# Designing a minibinder for cytochrome b-c1 complex subunit 7

A methionine, approached by side chains from separate binder helices, marks the site considered here on cytochrome b-c1 complex subunit 7 from rice (Oryza). The site also takes in a loop bearing charged residues and a patch of aromatic side chains. The binder is a four-helix protein of 66 residues. Every structure and binding outcome below comes from computation, and none from experiment.

Target sequence: MSSMLSAFSQWFVNPRRNPLARLHMQAISSRLRKYGLRYDDLYDPKHDLDIKEALERLPREVVDARHQRLKRAMDLSMKHQYLSENDQAQQTPFRGYLSDMMDLVKKERLEREELGALPLHQRTLP

Starting binder sequence: SVDELIERTFNGDEEAAYALVNVVRDGSEEDKEALMKYLDDGEDDEDALQVITTMNVLLMHIIIHG

Co-folded model of the target and the binder:
């Protein structure tokens, strides 16, 4: 159970609960640029099956680009390096690619749950 | 070992995830190479993608809040 990862996500998505949230988002943006990451790269499919399904539905080129960004960030981290200033300026850390698919996946899951998710043998046995 | 930490991280062990992040930040060159090899070999492997995502999330949290 990854409570620390959940707390990290709440900082990203709840700016109105924190009056300093704008400063935190600027700090987050700066760090994402240094490693060439996007905010959407940090959704963890291990902890949310909707994220896992959304990643499976995205075009392969989008998923491959996500993987390459994650590998680059690890390489930079191991070398104690950042992207060049020019490369940092070209980053778009909040340009999303995942949220619309996540919303669709969640809607479909909730519809399935409303239409009777119980296995047949549990539903109607005399 | 790095292989044990990887498996534990995949299974949701938060201590193992922190230990892998410590390998990235301050680990031996042998441990760093083993971890990077796993990540490179697993380019199309969903488990490796999940592990690298978890590590990046945790690393960003430490950097932002450290």
């Amino acid at each position: 159970m990854s409570s620390m990862l959940s707390a990290f996500s709440q900082w990203f998505v709840n700016p109105r609960r924190n009056p300093l949230a704008r400063l935190h988002m600027q700090a987050i943006s700066s760090r994402l640029r240094k490693y060439g990451l996007r905010y959407d790269d940090l959704y963890d499919p291990k902890h949310d099956l909707d994220i896992k399904e959304a990643l499976e539905r995205l075009p392969r080129e989008v998923v491959d680009a996500r993987h390459q960004r994650l590998k680059r960030a690890m390489d930079l981290s191991m070398k104690h390096q950042y992207l060049s200033e020019n490369d940092q300026a070209q980053q778009t850390p909040f340009r999303g690619y995942l949220s619309d698919m996540m919303d669709l996946v969640k809607k479909e899951r909730l519809e399935r749950e409303e239409l009777g998710a119980l296995p047949l043998h549990q539903r109607t046995l005399p | 070992s790095v292989d044990e930490l990887i498996e534990r991280t995949f299974n949701g062990d938060e201590e193992a995830a922190y230990a892998l992040v410590n390998v990235v930040r301050d680990g031996s060159e042998e441990d760093k190479e083993a971890l990077m090899k796993y990540l490179d070999d697993g380019e199309d492997d969903e488990d490796a993608l999940q592990v690298i995502t978890t590590m990046n999330v945790l690393l960003m949290h430490i950097i932002i809040h450290g």

In the starting model, the binder's fourth helix runs from the target's Leu70, Lys71 and Met74, past its Asp44 loop, to its Phe8 and Trp11. The second and third helices gather around target Met78, while the first reaches target Lys46.

Design 1. What does Met55→Val do in the binder's fourth helix? Prediction: It scores above the starting design and is carried forward. Valine touches target Met74 just as methionine does, while binder Met36 loses its contact with target Asp75. A shorter, less flexible side chain may be cheaper to hold in place, but the contacts offer no clear reason for the gain.

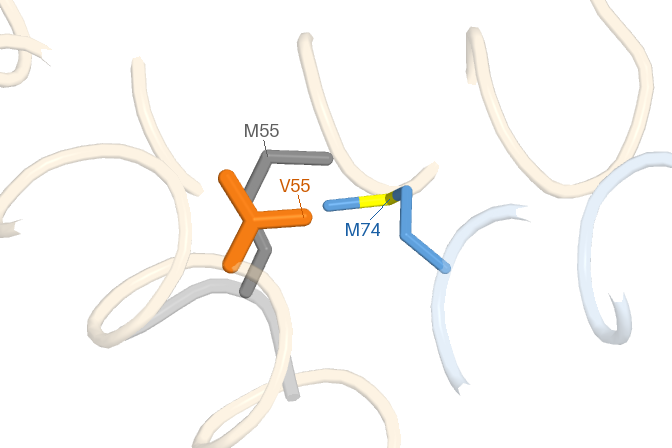
Met55→Val beside target Met74, with the old side chain in gray, the new one in orange and the target in blue. The close-ups each come from a single predicted structure, whose polar contacts are dashed; the text follows the consensus of the predictions, so the two can differ.

Design 2. How does Ile52→Leu fare, one turn earlier on that helix? Prediction: It scores level with the best design so far, so isoleucine stays. Both isomers nestle against target Leu70, Lys71 and Met74, and moving the branch point makes no evident difference in this background.

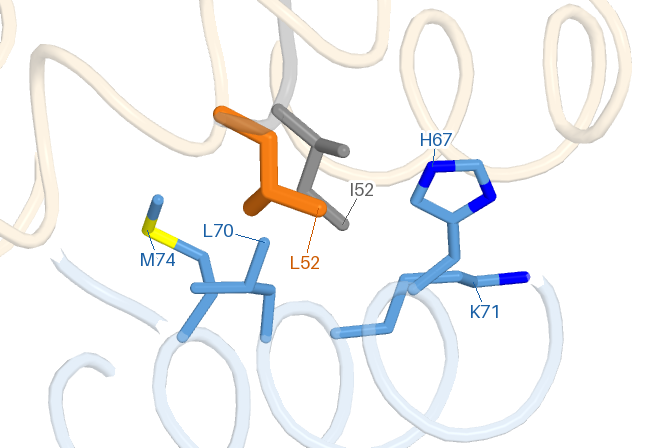
Ile52→Leu among target His67, Leu70, Lys71 and Met74.

Design 3. What follows from Met36→Ile in the third helix? Prediction: The mutation is computed to be unfavorable and is dropped. Binder Met36 rests against target Met78, but the mutant cannot be placed reliably, so its contacts are unknown. Isoleucine branches next to the backbone and may fit less easily here than a flexible chain.

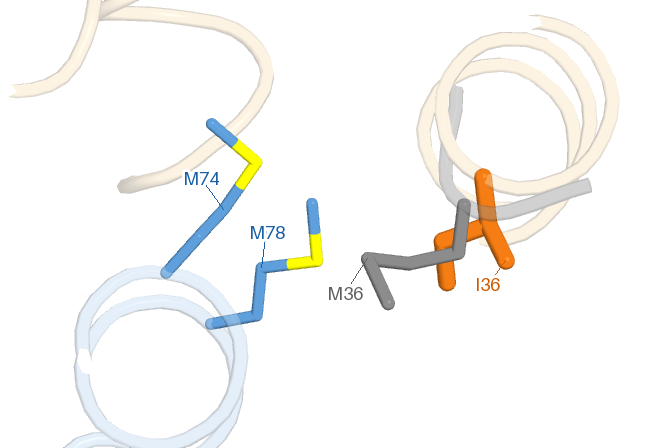
Met36→Ile with target Met74 and Met78.

Design 4. What is the effect of Glu43→Pro + Val57→Pro? Prediction: The pair is predicted to weaken binding and is not kept. Beforehand, Glu43 in a binder loop forms a salt bridge with target Lys71, and binder Val57 meets target Leu42. Afterward, the model settles on no trustworthy arrangement. Proline removes the charge at one position and probably disturbs the fourth helix at the other, so either mutation could be responsible.

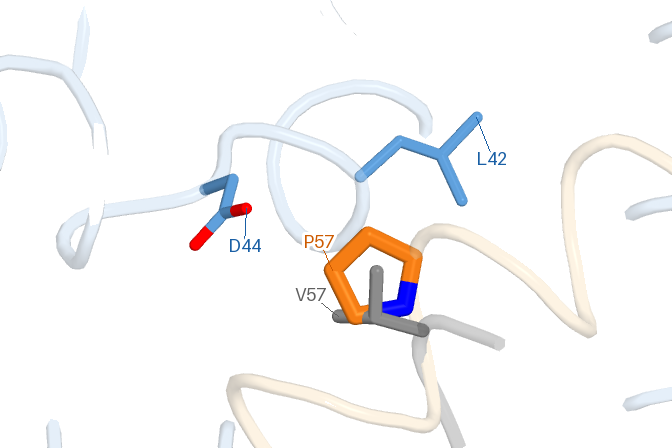
Val57→Pro with target Leu42 and Asp44.

Design 5. How does the third helix respond to Leu39→His? Prediction: This design scores below the best so far, and leucine stays. Leucine lies against target Met74, whereas histidine contacts target Lys71, and the binder shifts. Some contacts appear along the fourth helix, but binder Ile52 leaves target Leu70 and binder Phe10 loses its backbone hydrogen bond to target Lys46. A polar ring seems a poorer partner for the greasy methionine.

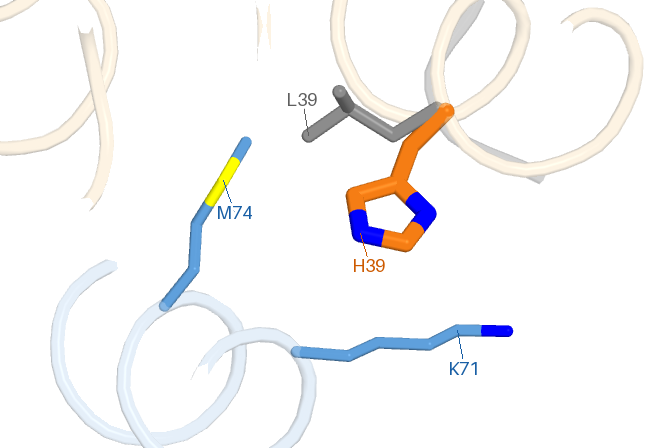
Leu39→His near target Lys71 and Met74.

Design 6. What about Phe10→Leu in the first helix? Prediction: It is computed to be favorable and joins Val55 in the best design so far. The hydrogen bond to target Lys46 survives, since it uses the backbone. Elsewhere, binder Gln50 takes over from binder Thr54 in hydrogen bonding to target Asp44, and also leans on Lys46. The smaller side chain may help indirectly, by letting the binder settle against this loop.

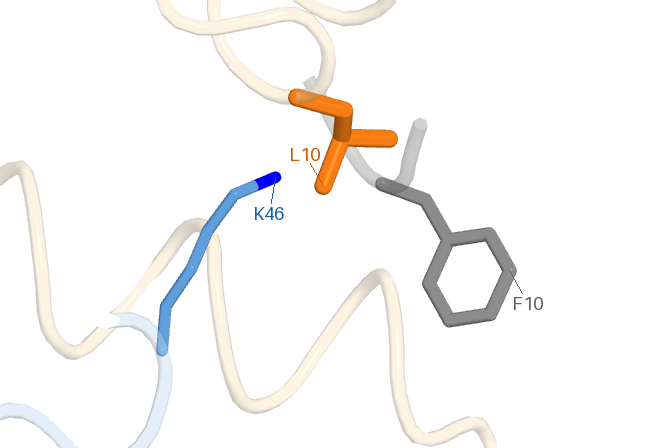
Phe10→Leu next to target Lys46.

Design 7. What happens with Met36→Arg + Val55→Tyr? Prediction: The combination is predicted to strengthen binding, and both mutations are kept. Binder Tyr55 retains the contact with target Met74 and extends to target Ser77, touching it and forming a hydrogen bond. Binder Arg36 lies along target Met78, where the old methionine only grazes target Met74, although binder Lys32 and Leu35 let go of Met78. A ring tipped with a hydroxyl plausibly suits a methionine beside a serine, but this design alone cannot apportion the credit.

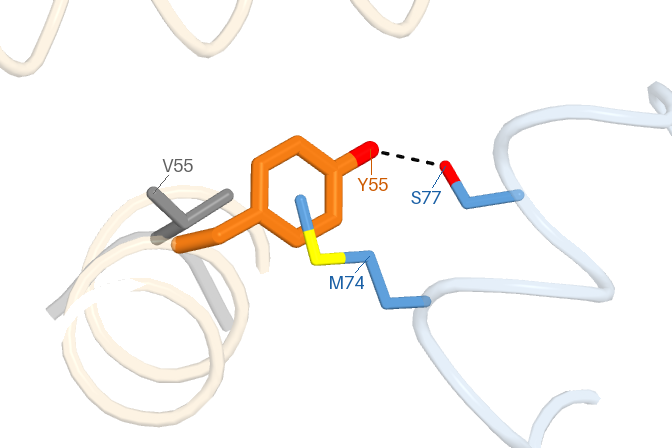
Val55→Tyr alongside target Met74 and Ser77.

Design 8. What does the single reversal Arg36→Met show? Prediction: It scores about the same as the best design so far, which keeps Arg36. Either side chain reaches target Met78. With methionine, binder Arg25 gains a contact with target His80 and binder Val24 loses one with target Ser77. Because the arginine is dispensable, the gain in design 7 appears to belong to Tyr55.

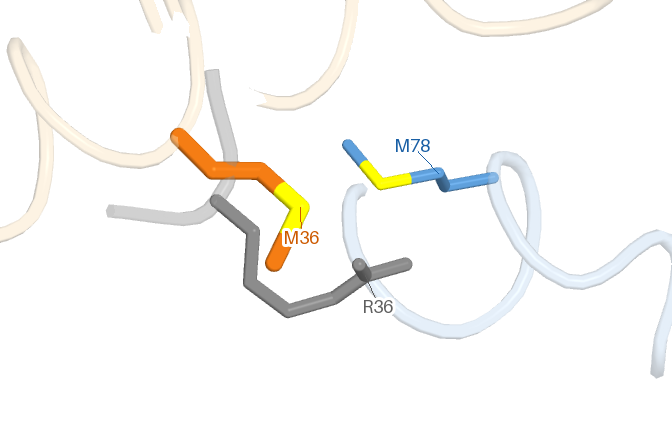
Arg36→Met beside target Met78.

Design 9. How does Tyr55→Arg compare? Prediction: It scores far below the best design so far and is discarded. Tyrosine touches target Met74 and hydrogen bonds to target Ser77, while the arginine complex is too uncertain to interpret. Methionine, valine and tyrosine all offer uncharged surface here, so the likely problem is a charge pressed against a nonpolar patch.

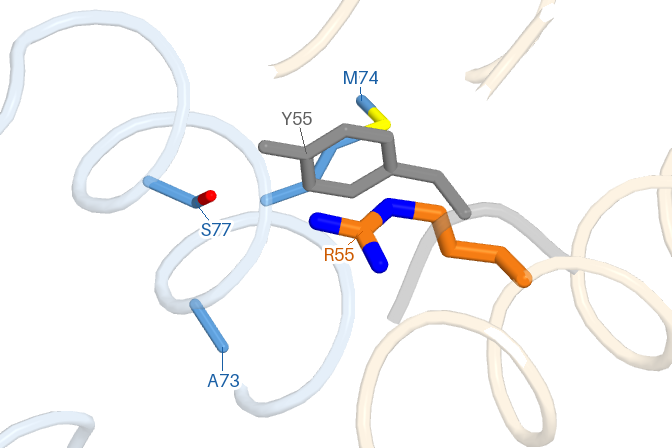
Tyr55→Arg with target Ala73, Met74 and Ser77.

Design 10. What does Ile52→Leu do now that the binder carries Leu10, Arg36 and Tyr55? Prediction: This time it is computed to be favorable, and it is adopted. Its target neighbors are still Leu70, Lys71 and Met74, but the surroundings adjust. Binder Val24 gains contact with target Met74, binder Leu35 returns to target Met78, and binder Asp40 forms a salt bridge with target Lys71. Meanwhile Arg36 eases away from Met78, and Tyr55 sits less snugly on target Ser77 but keeps its hydrogen bond. Set beside design 2, this suggests that leucine's shape pays off only in certain surroundings.

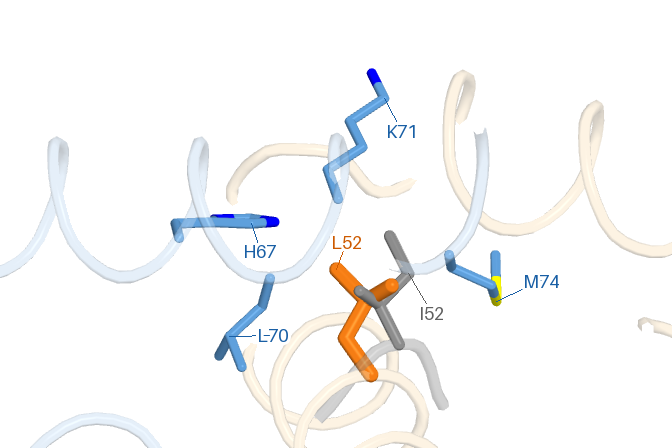
Ile52→Leu surrounded by target His67, Leu70, Lys71 and Met74.

Design 11. How does Arg36→Met behave alongside Leu52? Prediction: It is computed to be neutral, and arginine remains. The arginine now only brushes target Asp75 and Met78. Methionine makes fuller contact with Met78, yet that contact seems to add little.

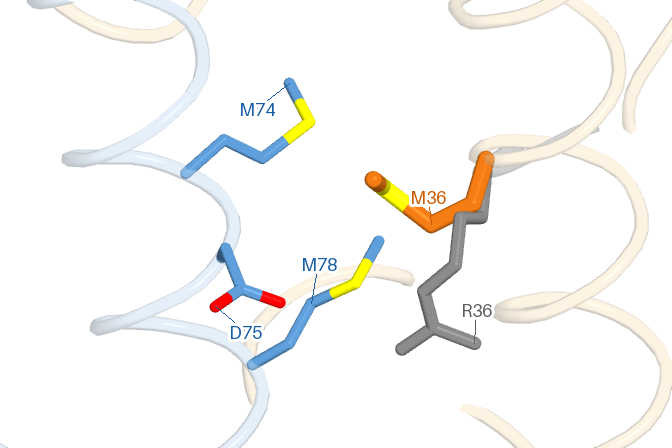
Arg36→Met near target Met74, Asp75 and Met78.

Design 12. What comes of Gln50→Trp, where the fourth helix faces the target's charged loop? Prediction: It is predicted to weaken binding greatly, so glutamine stays. Tryptophan still hydrogen bonds to target Asp44 and touches target Lys46, and it adds packing against target Asp44 and His47. Binder Asp47 even gains a salt bridge to Lys46. However, binder Leu10 loses its backbone hydrogen bond to that lysine, and binder Leu35 parts from target Met74 and Met78. The bulky ring may win local contacts at the expense of the wider fit.

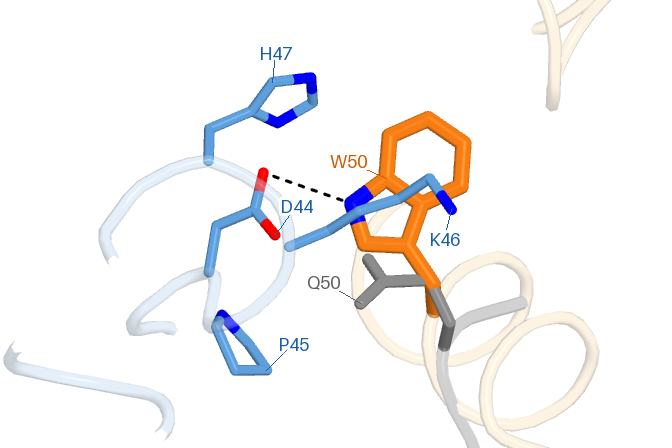
Gln50→Trp facing target Asp44, Pro45, Lys46 and His47.

Design 13. What does Asn11→Ser do in the first helix? Prediction: Modelled binding is essentially unchanged, and the mutation is left out. Both small polar side chains merely skim target Lys46, as might be expected at the rim of an interface.

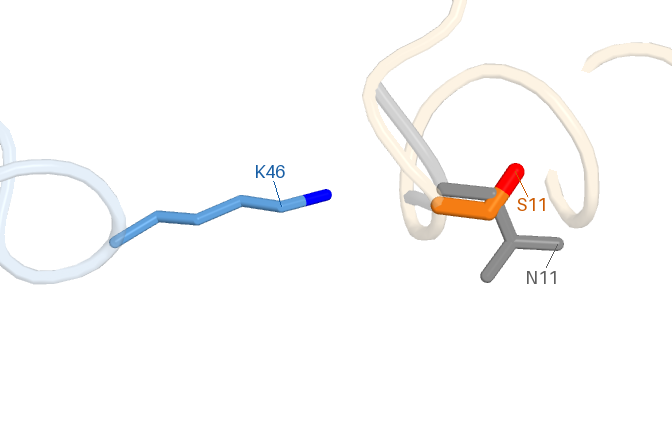
Asn11→Ser near target Lys46.

Design 14. How does the adjacent pair Tyr55→Val + Asn56→Val fare? Prediction: It scores on a par with the best design so far and is not adopted. Val55 has no lasting target contact, giving up tyrosine's hold on target Met74 and Ser77. Val56 stays against target Leu37 and Leu70 but cannot make asparagine's hydrogen bond to the Leu70 backbone. Elsewhere, gains and losses are mixed. A nonpolar side chain between those leucines may offset the missing tyrosine, though Asn56→Val is never tested alone.

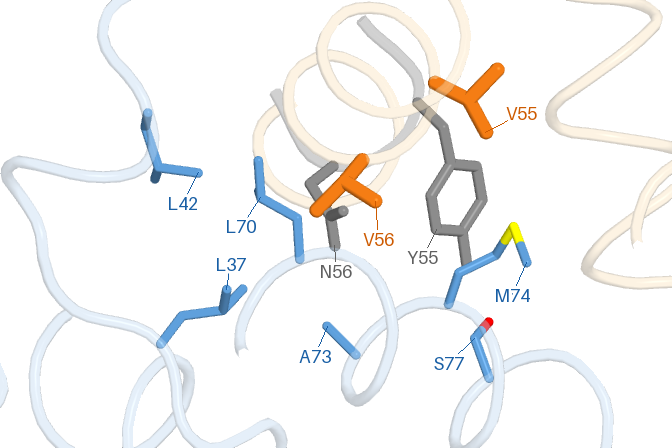
Tyr55→Val + Asn56→Val with target Leu37, Leu42, Leu70, Ala73, Met74 and Ser77.

Design 15. What is the result of His61→Tyr, late in the fourth helix? Prediction: It is computed to make no real difference, so histidine stays. Histidine sits against target Phe8, whereas tyrosine finds no consistent partner, which suggests that this contact contributes little.

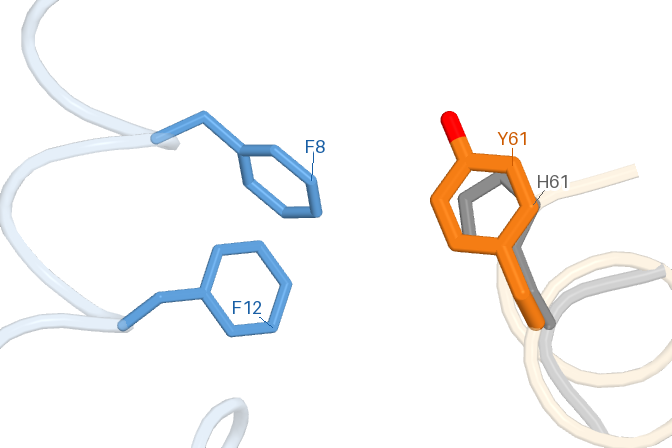
His61→Tyr with target Phe8 and Phe12.

Design 16. And Ile64→Leu, near the binder's tip? Prediction: It roughly ties with the best design so far, and isoleucine is retained. Isoleucine touches target Trp11, Phe12 and Ile28. Leucine keeps Ile28 but trades the aromatics for target Arg31, while the binder's own Asp44 gains a salt bridge to target Arg60. The tip seems able to pack either way.

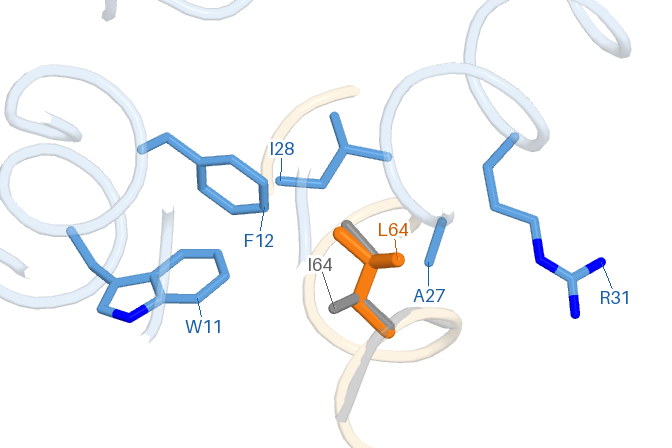
Ile64→Leu among target Trp11, Phe12, Ala27, Ile28 and Arg31.

Design 17. What does His61→Met bring? Prediction: Computed binding holds steady, and the mutation is set aside. Like tyrosine, methionine fails to maintain histidine's contact with target Phe8, while distant binder Thr9 picks up a backbone hydrogen bond to target Lys46. Position 61 again looks tolerant.

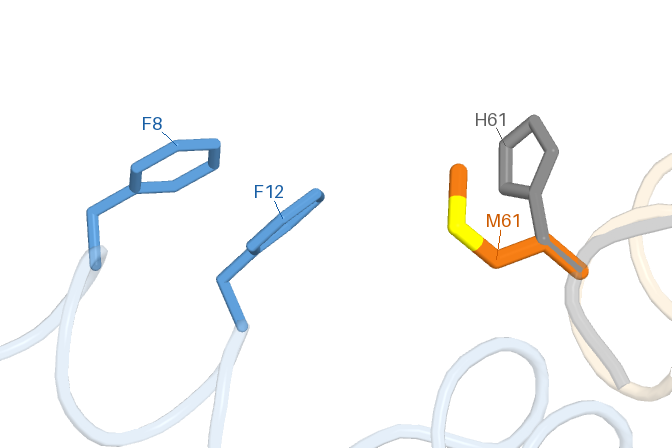
His61→Met with target Phe8 and Phe12.

Design 18. What happens with Arg36→Met + Tyr55→Val? Prediction: The pair is computed to be unfavorable and is rejected. Met36 sits closer against target Met78 than arginine does. Val55 still meets target Met74 but cannot hydrogen bond to target Ser77. Binder Arg25 also loses its bond to that serine, and binder Leu35 leaves Met74. Since Arg36→Met alone is neutral in design 11, the missing tyrosine is the likely cause.

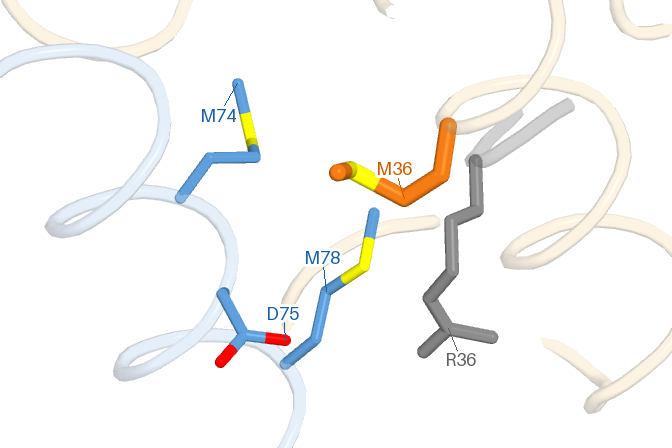
Arg36→Met with target Met74, Asp75 and Met78.

The best design overall is design 10, carrying Phe10→Leu + Met36→Arg + Ile52→Leu + Met55→Tyr. It scores far above the start, and its interface is predicted with confidence.

Final binder sequence: SVDELIERTLNGDEEAAYALVNVVRDGSEEDKEALRKYLDDGEDDEDALQVLTTYNVLLMHIIIHG

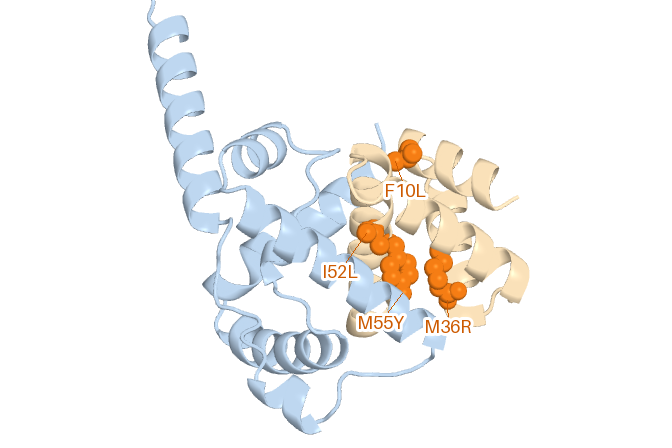
The final complex, with the target in pale blue, the binder in pale orange and the side chains that differ from the start as orange spheres.

What does this target want from a binder? The predictions favor a largely nonpolar cradle around target Met74, built from binder Val24, Leu35, Leu39, Leu52 and Tyr55. Tyrosine is the preferred residue tried at 55, probably because it also hydrogen bonds to target Ser77, and leucine at 52 matches or beats isoleucine depending on the background. At the target's Asp44 and Lys46, they favor a slim polar glutamine at binder position 50 and leucine over phenylalanine at 10. Binder Asp40 and Glu46 pair with target Lys71 and Lys52, and binder Met60 covers target Tyr35, Leu37 and Leu42, though no mutation tests these roles.

Binder positions 11, 61 and 64 tolerate the replacements tried, and 36 accepts arginine or methionine. The predictions argue most strongly against arginine at 55 and tryptophan at 50, and they also disfavor histidine at 39, isoleucine at 36 and the paired prolines at 43 and 57.